Side-chain edits in a nanobody modelled against a glycerophosphodiester phosphodiesterase family protein

The starting design is a nanobody (VHH) that sets its three CDR loops and part of its framework against a glycerophosphodiester phosphodiesterase family protein from Gammaproteobacteria. All structures and binding effects described here are computed, and none has been measured.

Target: FKGEPLPLLSQVAERCRRHGMMANIEIKPTTGQGPQTGKVVALAARDLWADMTAPLLSSFEIDALEAAQEAAPELPRGLLLDEWRDDWRELTARLGCVSIHLNHKRLDAARVASLKQAGLHILAYTVNKPQRAAELLRWGV

Starting design: EVQLVESGGGLVQAGESLRLSCAASGSISDIVAMGWYRQPPGKQREGVAAIFDSGGPMYAESVKGRFAISKANAKNTVYLQMNSLRPEDTAVYYCKVFSLDNDYWGQGTQVTVSS

Here is the predicted structure of the unmutated complex.
């Protein structure tokens, strides 16, 4: 079965289900504890799920993601941002992120397009209104 | 000195339930994650369930829908509710706690499920 619209819609739905089923562990360090917290979370996830589907490790704290990457480079990481950063491409590449998570208010069509071109999965938070959700989905969030 | 104390194991029949608990016998600061492993007779230890400070719960595929992990942060205690038990769930169950300073293992509690 090769119908482009039908397989594409099915693939999109399956991708959304897989992302919604993947556990997200947010690394939330207390002040000054970024690297240690990132390390311990990464090692715990690695130890607990060595033979299973890895969870996504996400954080607002760049130093926590750096420590998580060093401790368990095989675990997927996501960068959380409240504000748009112009250096996002360098930052996500250096951290090896598979996803970027942004306040939905900071997204527009051009920003979403650039993030998608870089191969990142985009998650928007916190979307409360159906019209905004539909707009984000049209952009491919 | 910190020790983890598991309780709630025992002998039950298939289809019954057990609730395991694991409590710290001292002070543990900054817990990052808590989890349960099990070691079936003659087999390697395997992960069962885990809960992170800001993520989870997570389960091994073999126990999804039957087991539930939860925690009581004020008591540094983690629980494993095991429903619809099967003979293959027979194992020594261990809790493990990850903190910023150290990780800690429980001594293990035997769960035996008879057919």
């Amino acid at each position: 079965f090769k119908g482009e619209p039908l397989p594409l819609l099915s693939q999109v739905a399956e991708r959304c289900r897989r992302h919604g089923m993947m556990a997200n562990i947010e690394i939330k360090p207390t002040t000054g504890q970024g690297p240690q917290t990132g390390k311990v979370v990464a090692l715990a996830a690695r130890d607990l799920w060595a033979d299973m589907t890895a969870p996504l490790l996400s954080s607002f704290e760049i130093d926590a993601l750096e420590a998580a990457q060093e401790a368990a480079p095989e675990l997927p990481r996501g960068l959380l941002l409240d504000e748009w950063r112009d250096d996002w491409r360098e930052l996500t590449a250096r951290l090896g992120c598979v996803s970027i998570h942004l306040n939905h208010k900071r997204l527009d069509a051009a920003r979403v397009a650039s993030l998608k071109q870089a191969g990142l999965h985009i998650l928007a938070y916190t979307v409360n209104k159906p019209q905004r959700a539909a707009e984000l989905l049209r952009w491919g969030v | 000195e910190v020790q983890l104390v598991e309780s709630g194991g025992g002998l039950v029949q298939a289809g019954e339930s057990l609730r395991l608990s694991c409590a710290a016998s001292g002070s543990i600061s900054d817990i990052v994650a808590m989890g349960w492993y099990r070691q079936p007779p003659g087999k390697q230890r395997e992960g069962v369930a885990a809960i992170f400070d800001s993520g989870g719960p997570m389960y091994a595929e073999s126990v999804k829908g039957r087991f539930a992990i939860s925690k009581a942060n004020a008591k540094n205690t983690v629980y494993l509710q095991m429903n619809s038990l099967r003979p293959e769930d027979t194992a020594v169950y261990y809790c493990k706690v990850f903190s910023l300073d150290n990780d800690y293992w429980g001594q293990g509690t035997q769960v035996t499920v008879s057919s």

Numbering runs sequentially along each chain and follows no antibody scheme. Much of the site is a target helix bearing Val40, Val41, Ala44, Ala45, Asp47, Leu48 and Trp49. The binder's Val32, Ala50, Phe52, Phe98 and Leu100 lie against it, while its Tyr37 hydrogen-bonds to target Asp47 and its Lys96 forms a salt bridge with the same residue. Binder Ser54 and Met58 reach the neighboring strands. Each mutant is compared with the parent sequence, the best design up to that point.

1. The first mutant is Ser54→Ile/Tyr59→Phe/Leu100→Val. Ser54 hydrogen-bonds to the backbone of target Glu26, Tyr59 grazes target Trp49, and Leu100 lies along target Gln33, Gln36, Thr37 and Val40. Predicted binding is much weaker, and no reliable pose emerges. Losing the serine hydroxyl or shortening the leucine could each be costly, but their effects cannot be separated.

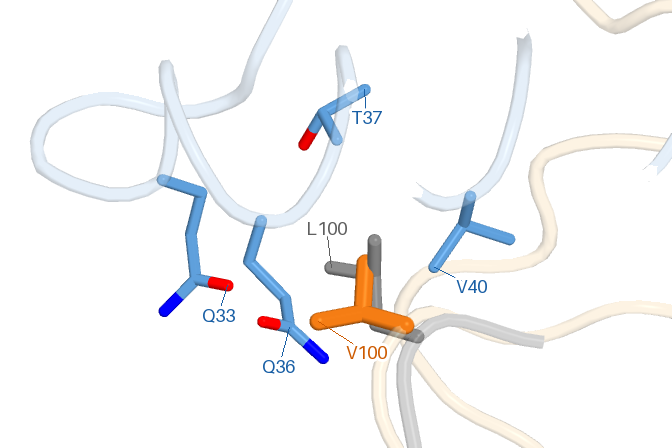
Leu100→Val beside target Gln33, Gln36, Thr37 and Val40, with the old side chain gray, the new one orange and the target's residues blue. Dashes in these pictures mark polar contacts in a single prediction; the text goes by what most predictions agree on, which may be fewer bonds.

2. Ser54→Asp changes only the serine, which touches target Lys28 besides bonding to Glu26. The calculation disfavors it. Aspartate rests against both residues, but the hydrogen bonds to Glu26 are gone, including the one between backbones. A carboxylate cannot donate a hydrogen bond as a hydroxyl does, and it may also be repelled by the glutamate.

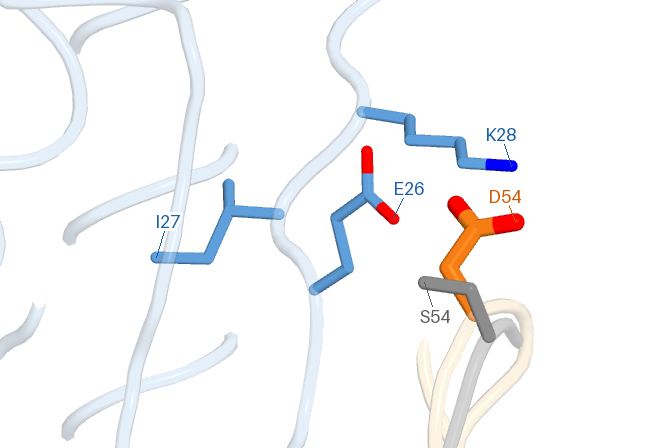
Ser54→Asp with target Glu26, Ile27 and Lys28.

3. Phe52→Val replaces a ring that contacts target Ile25, Val41, Ala44, Ala45 and Leu48. The result is a large predicted loss, with no dependable model of the complex. Valine is also hydrophobic, so the likely problem is size: it cannot fill the space between strand and helix that the ring spans.

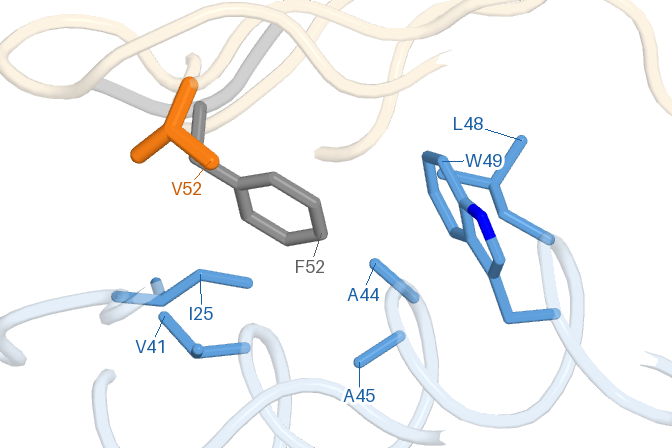
Phe52→Val, overlaid on the parent's pose, with target Ile25, Val41, Ala44, Ala45, Leu48 and Trp49.

4. In Gly56→Pro/Tyr59→Asp/Leu100→Asp, the first two residues only brush target Asn24 and Trp49, respectively, while Leu100 covers the helix from Gln36 to Val40. The combination is predicted to impair binding severely and leaves the pose uncertain. Charge beside target Val40 and a proline constraining CDR2 are both plausible causes.

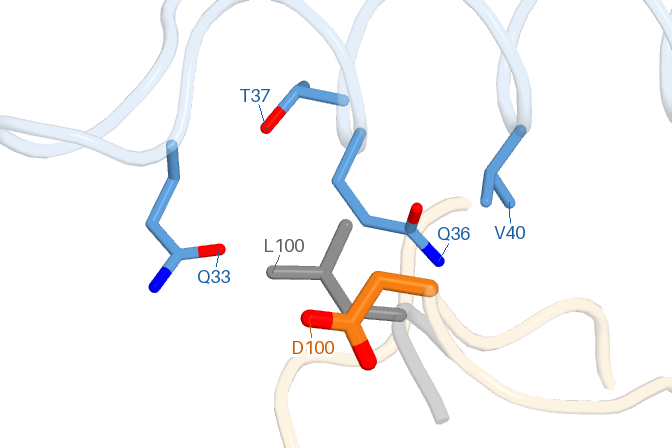
Leu100→Asp, overlaid on the parent's pose, with target Gln33, Gln36, Thr37 and Val40.

5. Ala50→Lys/Ser54→Tyr/Phe98→Met alters the binder's contacts with target Leu48 and Trp49 (Ala50), Glu26 and Lys28 (Ser54), and Ala44, Asp47 and Leu48 (Phe98). It is strongly disfavored by the calculation, which finds no convincing placement. A long, charged lysine probably fits poorly where alanine meets nonpolar side chains, though either other edit could contribute.

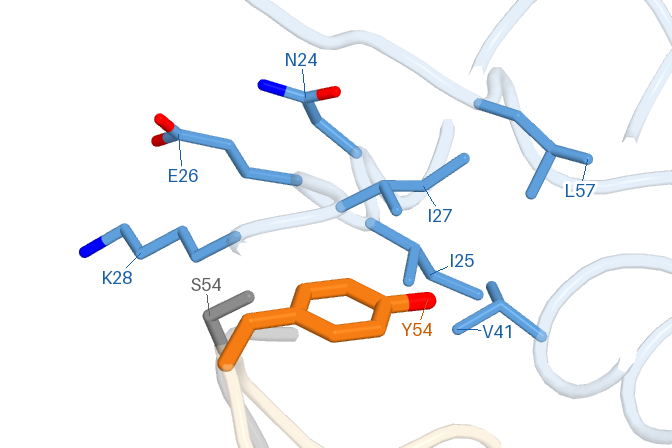
Ser54→Tyr, overlaid on the parent's pose, with target residues including Ile25, Glu26, Ile27 and Lys28.

6. Phe52→Thr/Ser54→Gln/Ser99→Pro replaces the ring between target Ile25 and the helix, the serine bonded to target Glu26, and a serine that skims target Val40. Predicted binding is far weaker, without a trustworthy pose. Since valine at binder position 52 was very damaging alone, the similarly small threonine may be enough to explain this.

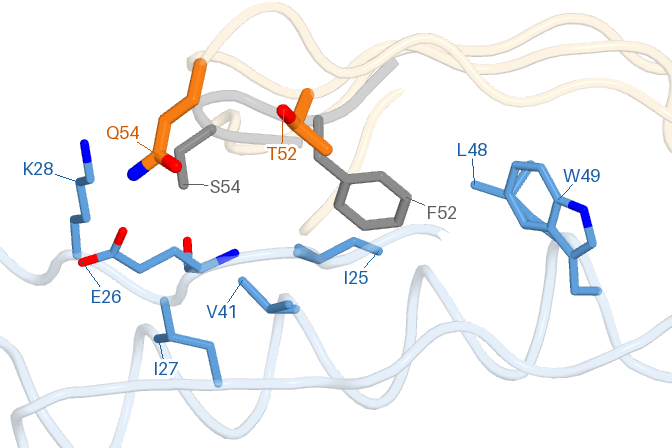
Phe52→Thr/Ser54→Gln, overlaid on the parent's pose, with target residues including Ile25, Glu26, Lys28, Val41 and Leu48.

7. Pro57→Leu changes a CDR2 residue with no consistent target contact. It is predicted to improve binding, and this mutant becomes the parent sequence. The leucine only grazes target Ala23. Nearby, binder Met58 trades target Ala23 for Ala45, while binder Ala50 loses target Trp49 and binder Phe52 loses target Leu48. These shifts do not explain the gain, although removing proline may let the backbone settle more comfortably.

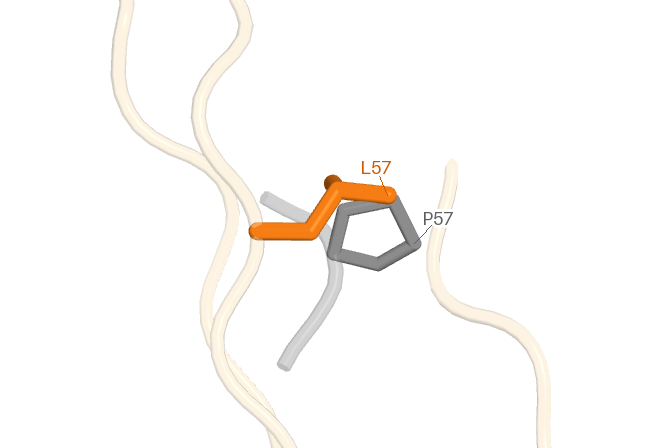
Pro57→Leu, with no target residue close enough to be drawn.

8. Gly56→Ala adds a methyl group where the binder passes lightly by target Asn24. The edit is predicted to be harmless but no better, and it is not kept. Alanine now touches target Ile25, so there appears to be room for a small side chain, though the contact brings no evident benefit.

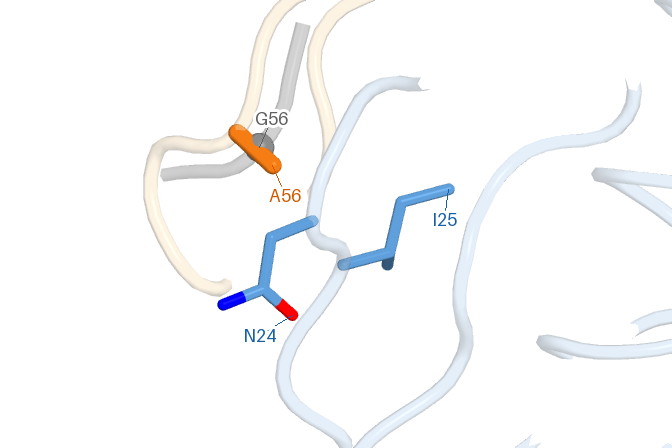
Gly56→Ala with target Asn24 and Ile25.

9. Val32→Leu/Gly56→Gln/Leu57→Ile changes a valine resting on target Val40 and Val41, together with the residues that brush target Asn24 and Ala23. The outcome is a predicted loss. Leu32 additionally reaches target Thr37 and Gln56 meets target Ile25, but Ile57 makes no consistent contact and binder Met58 loses target Ala45. The larger side chains may displace the loops, or branching at position 57 may constrain the backbone.

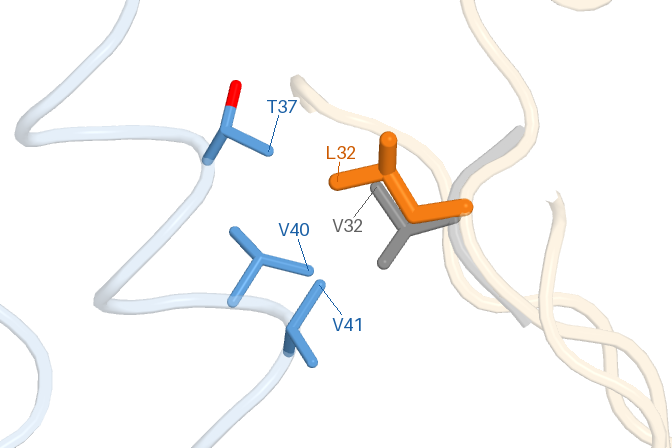
Val32→Leu with target Thr37, Val40 and Val41.

10. Ala50→Pro/Gly56→Pro/Ser99→Arg replaces the alanine against target Leu48 and the residues at the margins of target Asn24 and Val40. It is predicted to be very harmful, and no pose is well supported. Proline restricts the backbone and removes its amide hydrogen, so two of them could distort CDR2. The bulky arginine may also play a part.

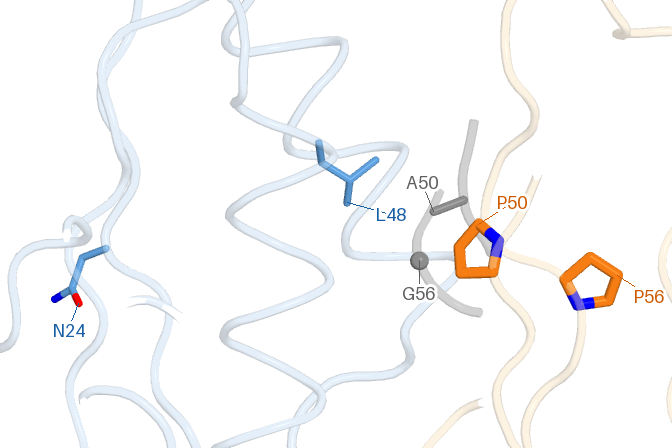
Ala50→Pro/Gly56→Pro with target Asn24 and Leu48.

11. Ser29→Thr enlarges a CDR1 residue that has no regular partner on the target. Predicted binding is essentially unchanged, and the parent stays. Threonine makes no regular contact either, as might be expected of a conservative edit outside the interface.

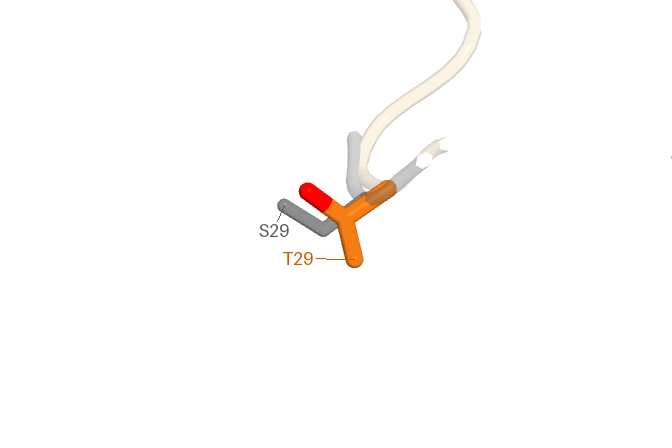
Ser29→Thr, with no target residue close enough to be drawn.

12. Val32→Met/Met58→Trp/Phe98→Tyr enlarges three contacting residues. Val32 meets target Val40 and Val41, Met58 lies among target Ile25, Ala45, Leu48, Met52 and Pro55, and Phe98 now touches target Ala44. A large predicted loss follows, with the pose unresolved. A rigid indole may not fit where flexible methionine does, but no edit is tested alone.

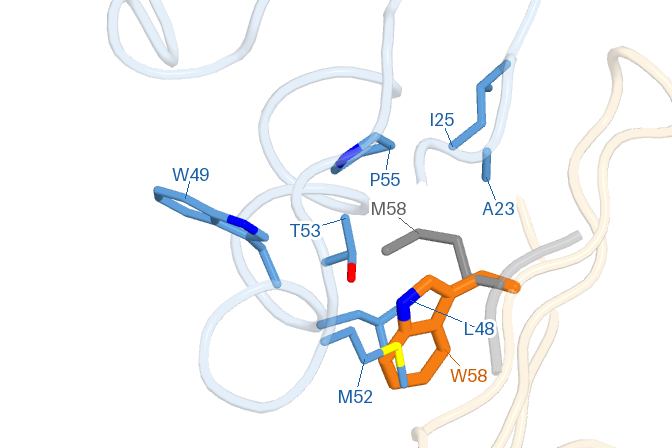
Met58→Trp, overlaid on the parent's pose, with target residues including Ile25, Leu48, Trp49, Met52 and Pro55.

13. Asp103→Asn removes a charge from a CDR3 position with no lasting target contact. The calculation is indifferent to it, and the aspartate is retained. Asparagine also finds no partner, suggesting that this charge matters little to the interface.

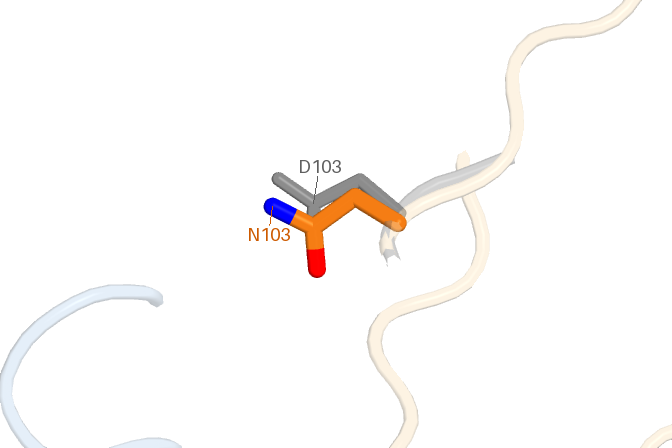
Asp103→Asn, with no target residue close enough to be drawn.

14. Val32→Ile/Ala50→Phe/Leu57→Val exchanges nonpolar residues facing target Val40 and Val41, Leu48 and, more distantly, Ala23. Predicted binding is much weaker, and the binder cannot be placed with confidence. The jump from a methyl group to a ring beside target Leu48 suggests crowding, although the other edits may share the blame.

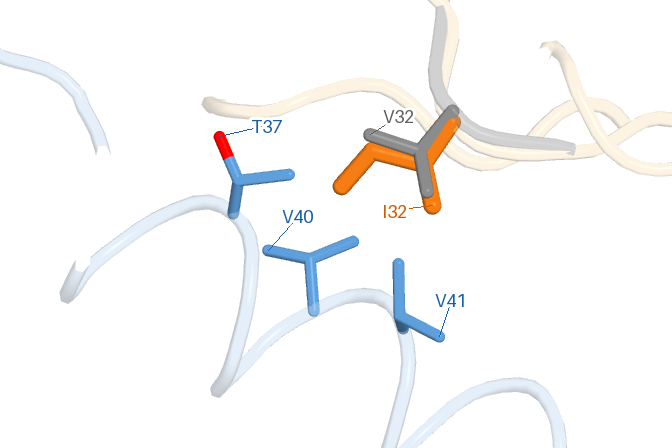
Val32→Ile, overlaid on the parent's pose, with target Thr37, Val40 and Val41.

15. Asp30→Trp replaces a CDR1 residue in only marginal contact with target Gln33. This single edit is predicted to impair binding greatly, leaving no reliable pose. So faint a contact does not account for the result. Aspartate may help shape the loop, or a large hydrophobic group may be unsuited to this polar edge.

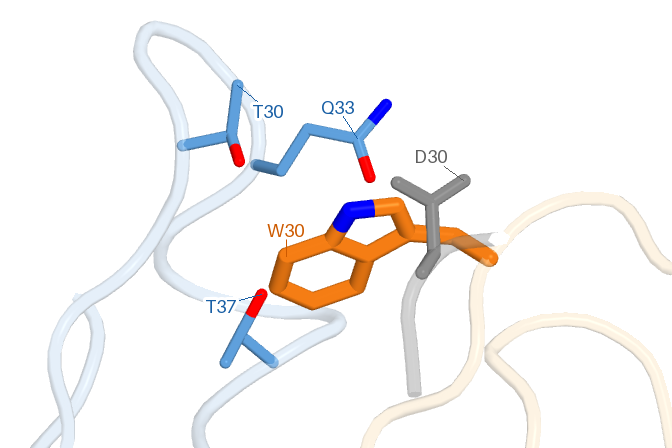
Asp30→Trp with target Thr30, Gln33 and Thr37.

16. Asp30→Leu/Ser99→Pro/Leu100→Tyr changes the light contacts with target Gln33 and Val40, along with the leucine whose backbone hydrogen-bonds to target Gln36. The calculation strongly disfavors it and settles on no clear pose. A hydrophobic residue again replaces Asp30, but proline and tyrosine could equally disturb the fit of CDR3 against the helix.

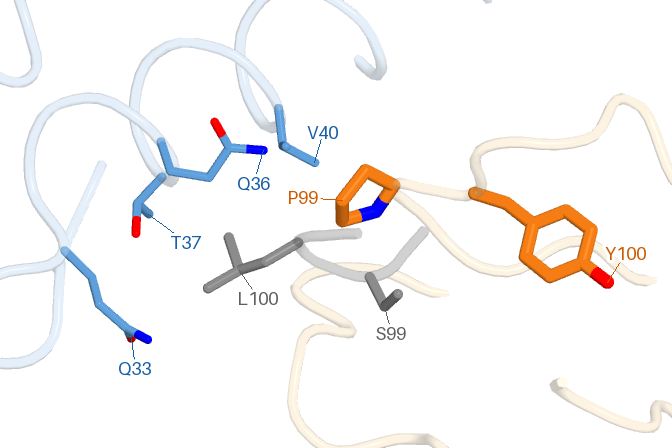
Leu100→Tyr/Ser99→Pro, overlaid on the parent's pose, with target Gln33, Gln36, Thr37 and Val40.

17. Ser29→Thr/Phe98→Tyr/Asn102→Gly changes the ring touching target Ala44 and two residues without consistent target contacts. The result is a predicted gain, and all three edits are kept. Tyr98 lies against target Ala44, Asp47 and Leu48 and hydrogen-bonds to Asp47, while Thr29 and Gly102 remain without partners. The backbone of binder Gly47 now bonds to target Asp51, and that of binder Tyr59 to the backbone of target Thr53. Binder Phe52 regains target Leu48, and binder Met58 loses target Ala45. The tyrosine hydroxyl is a plausible cause, since Ser29→Thr alone changed little, but added flexibility from Gly102 cannot be excluded. Tyr98 also appeared in mutant 12, whose loss therefore more likely came from its other edits.

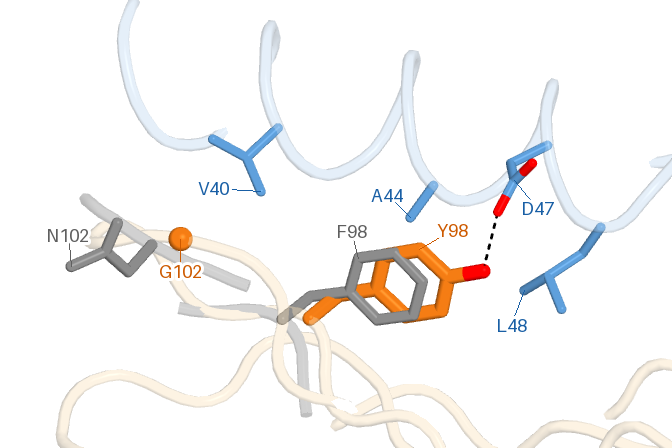
Phe98→Tyr/Asn102→Gly with target Val40, Ala44, Asp47 and Leu48.

The best design overall is mutant 17, which carries Ser29→Thr/Pro57→Leu/Phe98→Tyr/Asn102→Gly. Its interface is modelled with confidence, and its predicted binding is much stronger than that of the starting design.

Final design: EVQLVESGGGLVQAGESLRLSCAASGSITDIVAMGWYRQPPGKQREGVAAIFDSGGLMYAESVKGRFAISKANAKNTVYLQMNSLRPEDTAVYYCKVYSLDGDYWGQGTQVTVSS

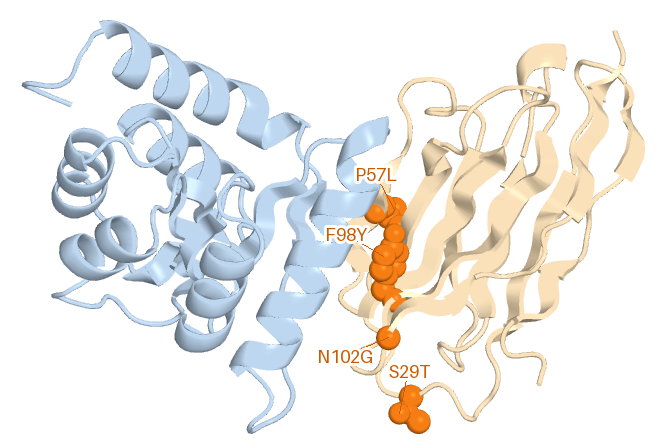
The whole final complex, with the target pale blue, the binder pale orange and the side chains that differ from the start as orange spheres.

Against this target, the predictions favor a closely fitted hydrophobic center with polar contacts around it. Binder position 52 needs a large nonpolar side chain, such as phenylalanine, to bridge target Ile25 and the helix. Around it, the favored designs keep valine at 32, alanine at 50, flexible methionine at 58 and leucine at 100, although these were changed only in combinations. Target Asp47 is met by binder Tyr37, Lys96 and Tyr98, the last supplying both a ring and a hydrogen-bond donor. Serine, small and able to bond to the backbone of target Glu26, is preferred at binder position 54, and leucine is preferred to proline at 57.

The predictions argue against shrinking binder Phe52, putting an acid at 54 or replacing Asp30 with a large hydrophobic residue. Less directly, they discourage bulk or charge at 50, larger residues at 32 and 58, and proline at 50, 56 or 99. An added contact alone, as with alanine at 56, is no assurance of stronger predicted binding.